The target is a C-type lysozyme inhibitor domain-containing protein from Phormidesmis priestleyi, possibly just one domain of it.

Target sequence: MFCLHLCHENTCSQGKAFVATFTQDKAKVTLLDTRQVLRMRQVRSGSGIQYVNAGYHLFSKGKEARIEINNKPAYENCVTP

Starting antibody Fv, numbered sequentially along each chain: VH: QVQLQESGPGLVKPSETLSLTCTVSGSSISKSDIHWVRQPPGKGLEGLGVIKDDGKTKYNSALMSRVTISKDNSKSQVSLKMSSLTAADTAVYYCARSYWGGNFPVWGQGTTVTVSS VL: DIQMTQSPSSLSASLGDRVTISCSASQGIDNLLNWYQQKPDGTVKLLIYYASSLHSGVPSRFSGSGSGTDYTLTISSLQPEDIATYYCQQGRSALWTFGGGTKLEIK

Co-folded model of the target and the binder:
Amino acid sequence: MFCLHLCHENTCSQGKAFVATFTQDKAKVTLLDTRQVLRMRQVRSGSGIQYVNAGYHLFSKGKEARIEINNKPAYENCVTP
Amino acid sequence: QVQLQESGPGLVKPSETLSLTCTVSGSSISKSDIHWVRQPPGKGLEGLGVIKDDGKTKYNSALMSRVTISKDNSKSQVSLKMSSLTAADTAVYYCARSYWGGNFPVWGQGTTVTVSS
Amino acid sequence: DIQMTQSPSSLSASLGDRVTISCSASQGIDNLLNWYQQKPDGTVKLLIYYASSLHSGVPSRFSGSGSGTDYTLTISSLQPEDIATYYCQQGRSALWTFGGGTKLEIK
Repeated sequence: MFCLHLCHENTCSQGKAFVATFTQDKAKVTLLDTRQVLRMRQVRSGSGIQYVNAGYHLFSKGKEARIEINNKPAYENCVTP
Repeated sequence: QVQLQESGPGLVKPSETLSLTCTVSGSSISKSDIHWVRQPPGKGLEGLGVIKDDGKTKYNSALMSRVTISKDNSKSQVSLKMSSLTAADTAVYYCARSYWGGNFPVWGQGTTVTVSS
Repeated sequence: DIQMTQSPSSLSASLGDRVTISCSASQGIDNLLNWYQQKPDGTVKLLIYYASSLHSGVPSRFSGSGSGTDYTLTISSLQPEDIATYYCQQGRSALWTFGGGTKLEIK
């Protein structure tokens, strides 16, 4: 296992998972069940951080996250160790 | 399903303190930002303040000397207190929930508060 | 605080009409713009978030557009159940402030 730094594996409901790597204003998200890779732009809000690419929205705060795909919940209750 | 319900007195007297409670079910408020919003008769929505999931608060600058928002995570409740009431504080009071997006998909049904002698 | 200016304050339209409502922010809000519908009974529902993303269960006749400071809600073919007051709200900075509202009536 070689995810040295800036790499965040998220375990979600229903056995779903994704890995995220963050830079200052972007995220690279790999959806582990489909192997799809997303390059997402950071959008800061007053409460958490949102990352967006087309119909994908990653909402992240602390060790928790969720992903919406085309306005529907897709990865829920995601937590990084 | 996440649900919100406002509760408190419907009629209060001028100069008194309003105390309202927002009860959240179906989710922990430790993951919720809760916004208190009011609507005077015939007028628009006015935000009163927010308590974030970490307990930090931000208040409407016009009302901040009179408004306090607090929460009790164990009871899944968020409280609004507003002091020195006048007739201008007559409104429907709502609570609304955000899950870190700055948008509010879940609202209570509102509770009517009348400030009258 | 970010101020939200909404226009028109009221609007009368016929069934089947295309309806457009405008919202302007006092500073850029990076598409963190939400639209709400308030029915006459006081019920408030989220319609659109992030300027153009349709919330679950919202009819496809509703759409949102815009960027920077200027945003628009469009109803492509007005239906009787669309009688309501519509509010924009910025999601950029707490306090998450609302526009003044647009009351929509059927003529």

All structures and shifts in binding described here come from computation, and none has been checked by experiment.

## Design 1: heavy D53I + light G91V

Heavy D53, in CDR-H2, forms a salt bridge with target K61, while light G91, in CDR-L3, only grazes target S45 and G46. What happens when both become branched and hydrophobic?

Predicted affinity falls, and the start remains the running best. No reliable pose emerges. Isoleucine cannot pair with the lysine's charge, and valine may crowd its loop, but either edit could be responsible.

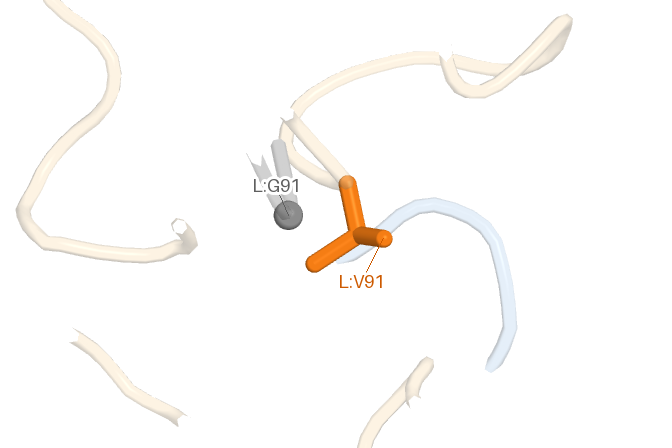
Light G91V, with no target residue near enough to draw; close-ups show old side chains in gray, new ones in orange and target residues in blue. Here and below, any dashes link polar atoms that lie close in one sampled model; the text goes by what most predictions agree on, which may be fewer bonds.

## Design 2: light Y50R + G91V

Light Y50, in CDR-L2, hydrogen-bonds to target R41 and rests against target V43, V52 and H57. How does arginine fare there, alongside valine at the lightly engaged light G91?

The modelled interface deteriorates sharply, leaving the pose uncertain. Arginine probably suits neither the valine patch nor the positive charge of target R41, though light G91V may contribute.

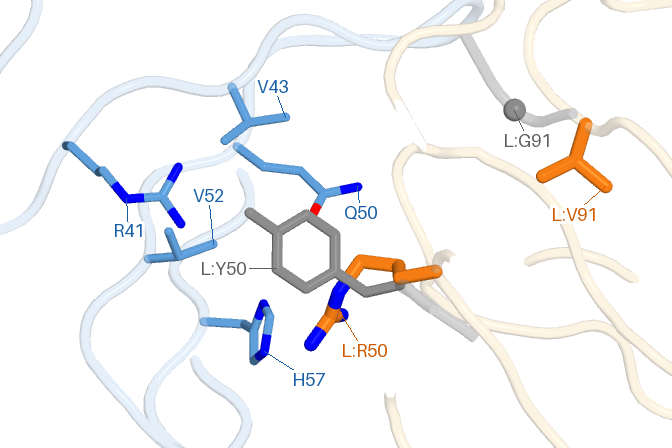
Light Y50R + G91V, with target R41, V43, Q50, V52 and H57.

## Design 3: light L54E + G91N

Light L54, in CDR-L2, hydrogen-bonds through its backbone to target N71, and light G91 skims the target's S45 and G46. What do polar side chains do here?

Predicted affinity rises, and both edits enter the running best. Light N91 makes a backbone-to-backbone hydrogen bond with target G46, while light E54 has no steady contact. Heavy W100 gains contacts with target F59, A65 and R66, though light Y49 loses its bond to target E68. Unbranched near its backbone, asparagine may settle the loop better than valine, but the credit belongs to the pair of edits.

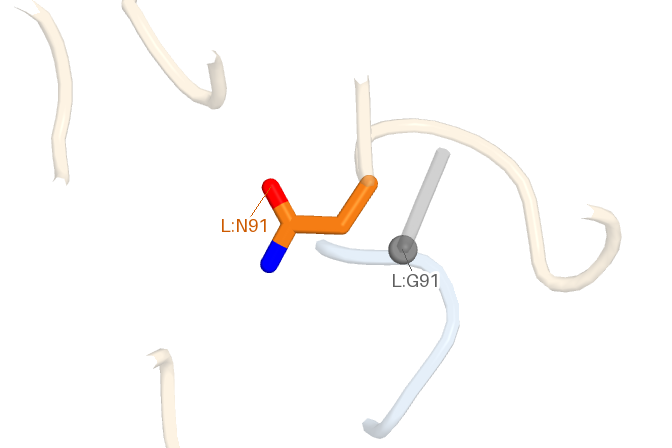
Light G91N, with no target residue close enough to be drawn.

## Design 4: heavy S98L + N103I

In CDR-H3, heavy S98 brushes target S47, and heavy N103 hydrogen-bonds to target Q50 and H57. Does making them hydrophobic matter?

Predicted binding is essentially unchanged, so the running best stays. Both new side chains make only glancing contact. The asparagine's bonds disappear, but new ones from the backbone of heavy G101 and G102 to target S47 may compensate.

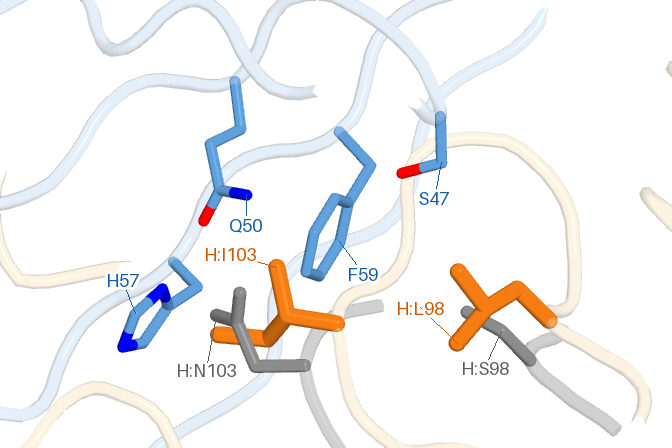
Heavy S98L + N103I, with target S47, Q50, H57 and F59.

## Design 5: heavy G101H + light Y50F

Heavy G101, in CDR-H3, lies loosely against target S47, Q50, F59 and R66. Light Y50 bonds to target R41 and covers the valine patch. What follows from adding a ring to one and removing the other's hydroxyl?

The modelled interface holds about level, and neither edit is kept. Heavy H101 packs against target F59, and light F50 still covers target V52 and H57. That added packing may offset lost contacts with target R41 and, through heavy Y99 and W100, with target R66.

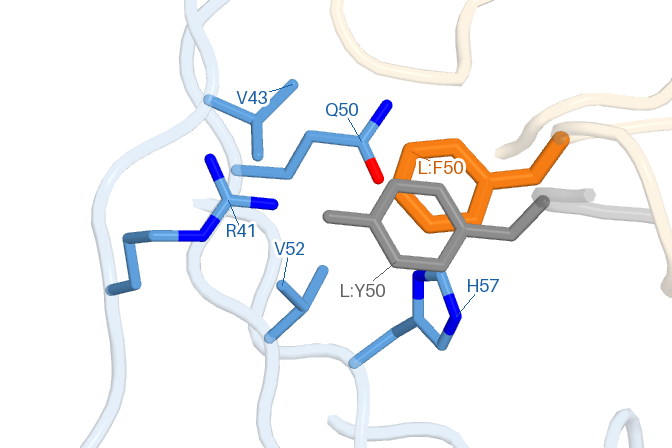
Light Y50F, with target R41, V43, Q50, V52 and H57.

## Design 6: heavy Y99L + G102D

Heavy Y99, in CDR-H3, leans on target R66 and bonds to it through the backbone. Heavy G102 just reaches target S47, F59 and R66. How do leucine and aspartate compare?

Predicted binding is greatly reduced, and no dependable pose is found. Aspartate might seem a natural partner for the target's arginine, but this loop may need glycine's small size or flexibility. Losing the tyrosine could also matter.

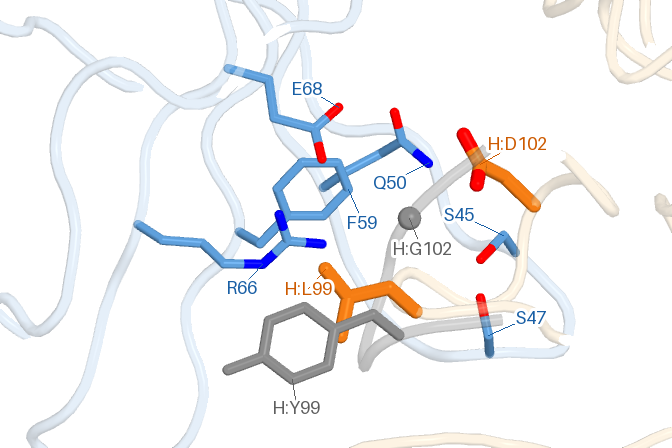
Heavy Y99L + G102D laid onto the earlier design's pose, with target S45, S47, Q50, F59, R66 and E68.

## Design 7: heavy K31Y + G101L

Heavy K31, in CDR-H1, forms a salt bridge with target E64, and heavy G101 sits lightly near target F59. What is the effect of bulky, uncharged replacements?

Predicted affinity falls steeply, with no trustworthy pose. Since histidine was tolerated at heavy 101, the missing charge pair is a plausible cause, though leucine may fit differently from a flat ring.

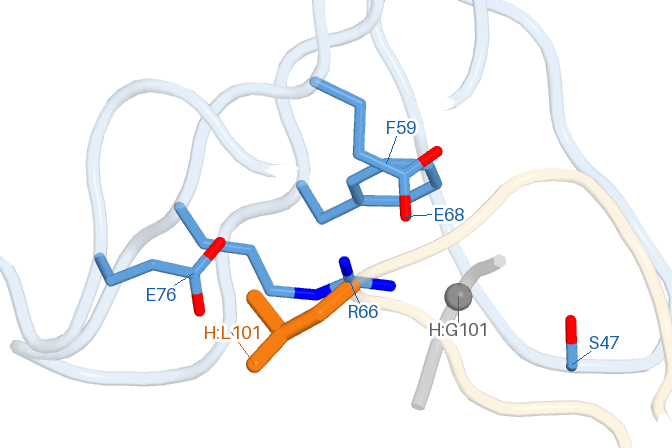
Heavy G101L laid onto the earlier design's pose, with target S47, F59, R66, E68 and E76.

## Design 8: heavy K52E + light R92V

Heavy K52, in CDR-H2, hydrogen-bonds to the backbone of target G46. Light R92, in CDR-L3, bonds to the backbone of target R44 and G46. What if the first turns acidic and the second hydrophobic?

The modelled interface deteriorates badly, and the pose cannot be settled. A likely reason is that neither new side chain can donate a hydrogen bond to the target's backbone carbonyls.

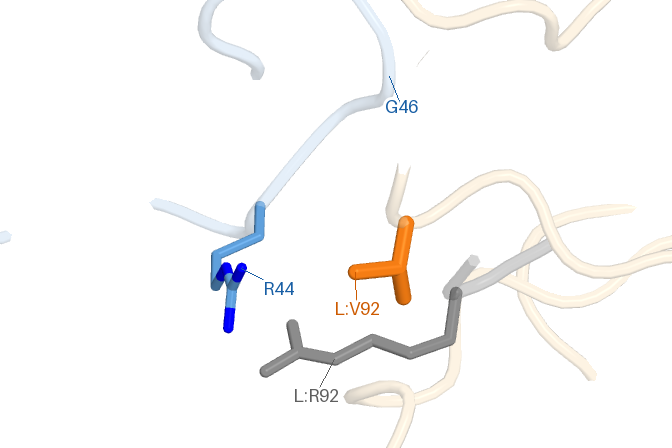
Light R92V, with target R44 and G46.

## Design 9: heavy Y99R + F104R

Heavy Y99 lies against target R66, and heavy F104, further along CDR-H3, against target N71. What comes of exchanging both rings for arginine?

Predicted binding is greatly improved, and this becomes the running best. Heavy R99 forms a salt bridge with target E76 and still packs against target R66 despite their like charges. Heavy R104 pairs with target E68 and bonds to the backbone of target N71. Light Y49, in the framework, gains a bond to the backbone of target N70, and light E54 one to target N71. Reaching the acidic residues probably outweighs the repulsion, although each edit's share is unknown.

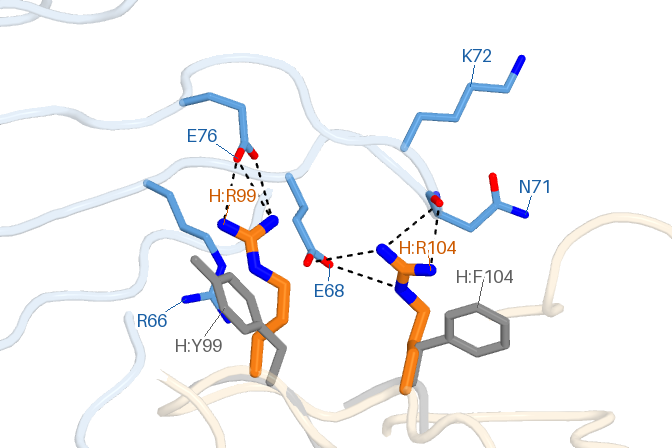
Heavy Y99R + F104R, with target R66, E68, N71, K72 and E76.

## Design 10: heavy K31R + G102N

Heavy K31 pairs with target E64, while heavy G102 grazes target S47, Q50, F59 and R66. How does the interface respond to arginine and asparagine?

Predicted affinity drops a long way. Heavy R31 keeps the salt bridge and heavy N102 makes little contact, but heavy W100 loses its backbone bond to target R66. As with aspartate earlier, a side chain at heavy 102 may distort the loop.

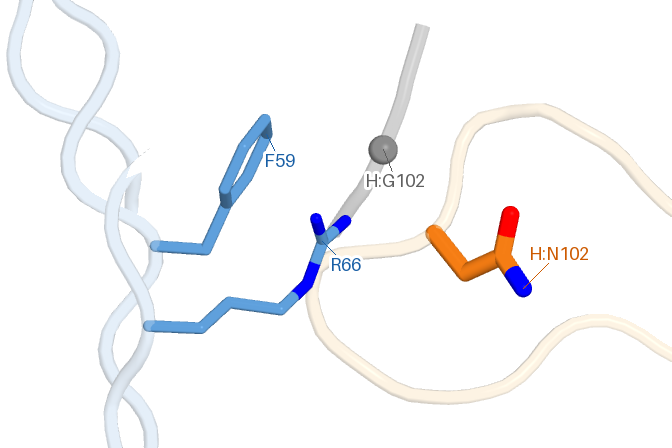
Heavy G102N, with target F59 and R66.

## Design 11: heavy W100I + light E54Y

Heavy W100, in CDR-H3, spreads over target F59, S60, K61 and E64, with a backbone bond to target R66. Light E54 bonds through its backbone to target N71. What changes when the first shrinks and the second grows?

The modelled interface deteriorates markedly. Heavy I100 keeps its backbone bond but packs only against target K61, and light Y54 hardly meets target N71. Isoleucine seems too small to cover the tryptophan's site.

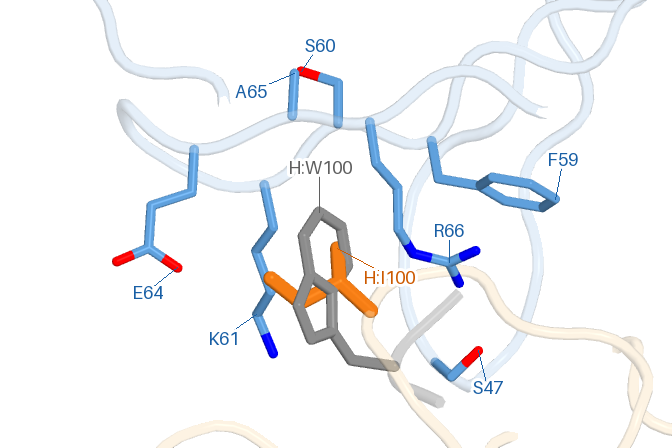
Heavy W100I, with target S47, F59, S60, K61, E64, A65 and R66.

## Design 12: heavy N103Y + light H55T

Heavy N103 hydrogen-bonds to target Q50, and light H55, in CDR-L2, is at the fringe of target N71. Where do tyrosine and threonine lead?

Predicted binding is strongly reduced. Yet heavy Y103 bonds to target Q50 and H57 and packs against them and target F59, while light T55 stays peripheral. The contacts do not readily explain the result, though light Y49 and E54 lose their bonds to target N70 and N71, respectively.

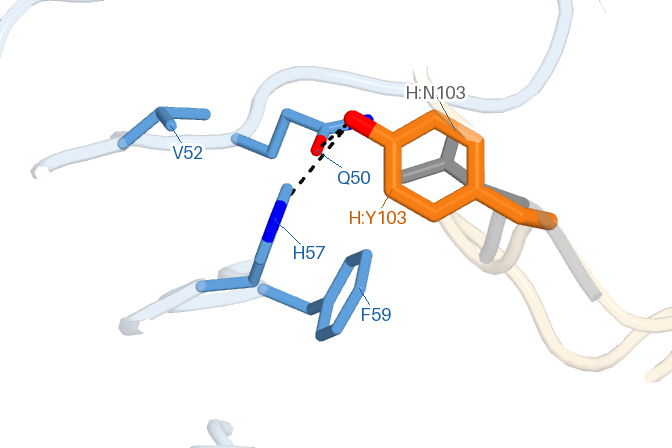
Heavy N103Y, with target Q50, V52, H57 and F59.

## Design 13: heavy D53Y + W100N

Both old residues meet target K61, heavy D53 by a salt bridge and heavy W100 as part of its broad packing. What do tyrosine and asparagine make of this site?

Predicted affinity falls heavily, and the model gives no firm pose. Removing the charge partner and the large ring together probably leaves this region poorly held.

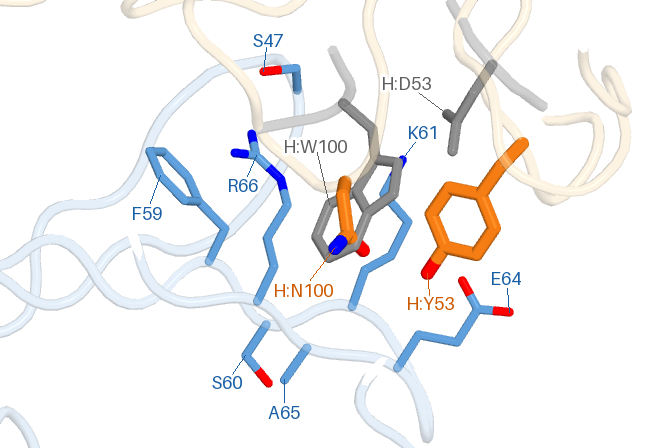
Heavy D53Y + W100N, with target S47, F59, S60, K61, E64, A65 and R66.

## Design 14: light Y50H + S56T

Light Y50 spans target R41, V43, V52 and H57, while light S56, also in CDR-L2, brushes target N71. How do these fairly conservative edits play out?

Predicted binding is reduced. Light T56 gains a hydrogen bond to target N71, but light H50 retains only target V52 and H57. Phenylalanine kept those same contacts in a design that held level, so histidine's greater polarity or the different partner edit may account for the gap.

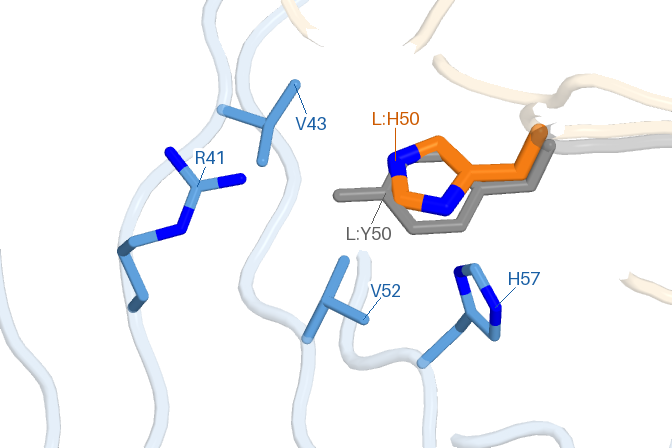
Light Y50H, with target R41, V43, V52 and H57.

## Design 15: heavy W100E + light S93Y

Heavy W100 covers both target K61 and E64, and light S93, in CDR-L3, skims target G46. What results from an acid at the first and a ring at the second?

The modelled interface deteriorates severely. Heavy E100 bonds to the backbone of target K61 but no longer packs against target F59 and sits near the like-charged target E64. Light Y93 adds little contact. Lost packing and repulsion are the likely costs.

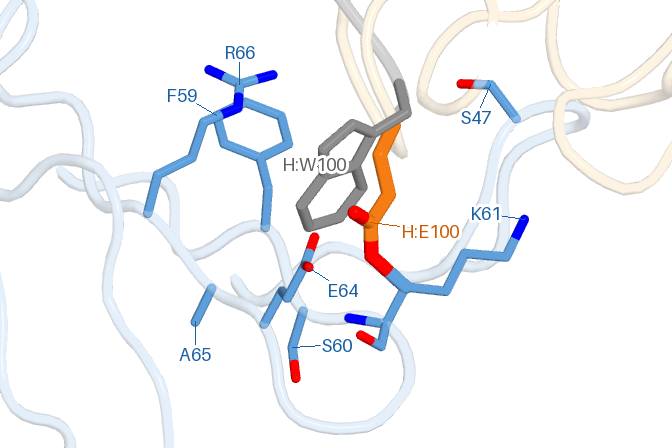
Heavy W100E, with target S47, F59, S60, K61, E64, A65 and R66.

## Design 16: light E54L + R92E

Light E54 bonds to target N71, and light R92 to the backbone of target R44 and G46. What does restoring the leucine while reversing the arginine's charge do?

There is a large fall in predicted affinity. Light L54 only grazes target N71. Light E92 keeps the backbone bond to target G46 but loses target R44, and heavy K52 lets go of target G46. As with valine, the lack of a side-chain donor at light 92 may be the trouble.

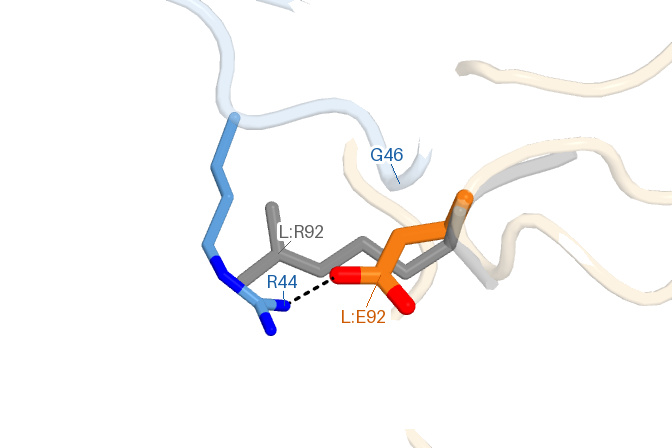
Light R92E, with target R44 and G46.

## What the predictions favor

Design 9 is the best overall, carrying heavy Y99R + F104R and light L54E + G91N. Its pose is confidently modelled, and its predicted binding is greatly improved over the start.

Final sequence: VH: QVQLQESGPGLVKPSETLSLTCTVSGSSISKSDIHWVRQPPGKGLEGLGVIKDDGKTKYNSALMSRVTISKDNSKSQVSLKMSSLTAADTAVYYCARSRWGGNRPVWGQGTTVTVSS VL: DIQMTQSPSSLSASLGDRVTISCSASQGIDNLLNWYQQKPDGTVKLLIYYASSEHSGVPSRFSGSGSGTDYTLTISSLQPEDIATYYCQQNRSALWTFGGGTKLEIK

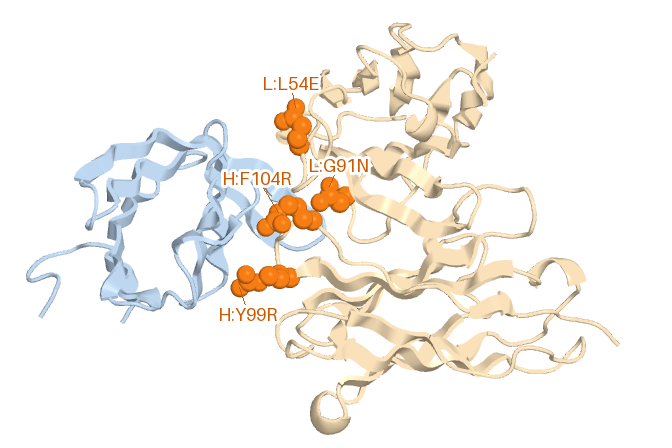
The whole final complex, with the target in pale blue, the binder in pale orange and side chains that differ from the start as orange spheres.

Because edits came in pairs, preferences at single positions are inferences. The predictions favor matched charges: arginines at heavy 99 and 104 for target E76 and E68, a base at heavy 31 for target E64, and acids at heavy 53 and light 30 for target K61 and R41.

They also favor broad aromatic cover, with tryptophan at heavy 100 across target F59 to E64 and tyrosine, or perhaps phenylalanine, at light 50 over target V52 and H57. The target's backbone at R44 and G46 is best met by the long donors light R92 and heavy K52, together with the backbone of light N91.

The modelled results argue against shrinking heavy W100, adding a side chain at heavy G102, placing valine at light 91, or putting acids at heavy 52 and light 92. New contacts deserve caution if they disturb the hold on the target's N70 and N71 loop, since light Y49 loses its bond to target N70 in several designs with reduced predicted binding.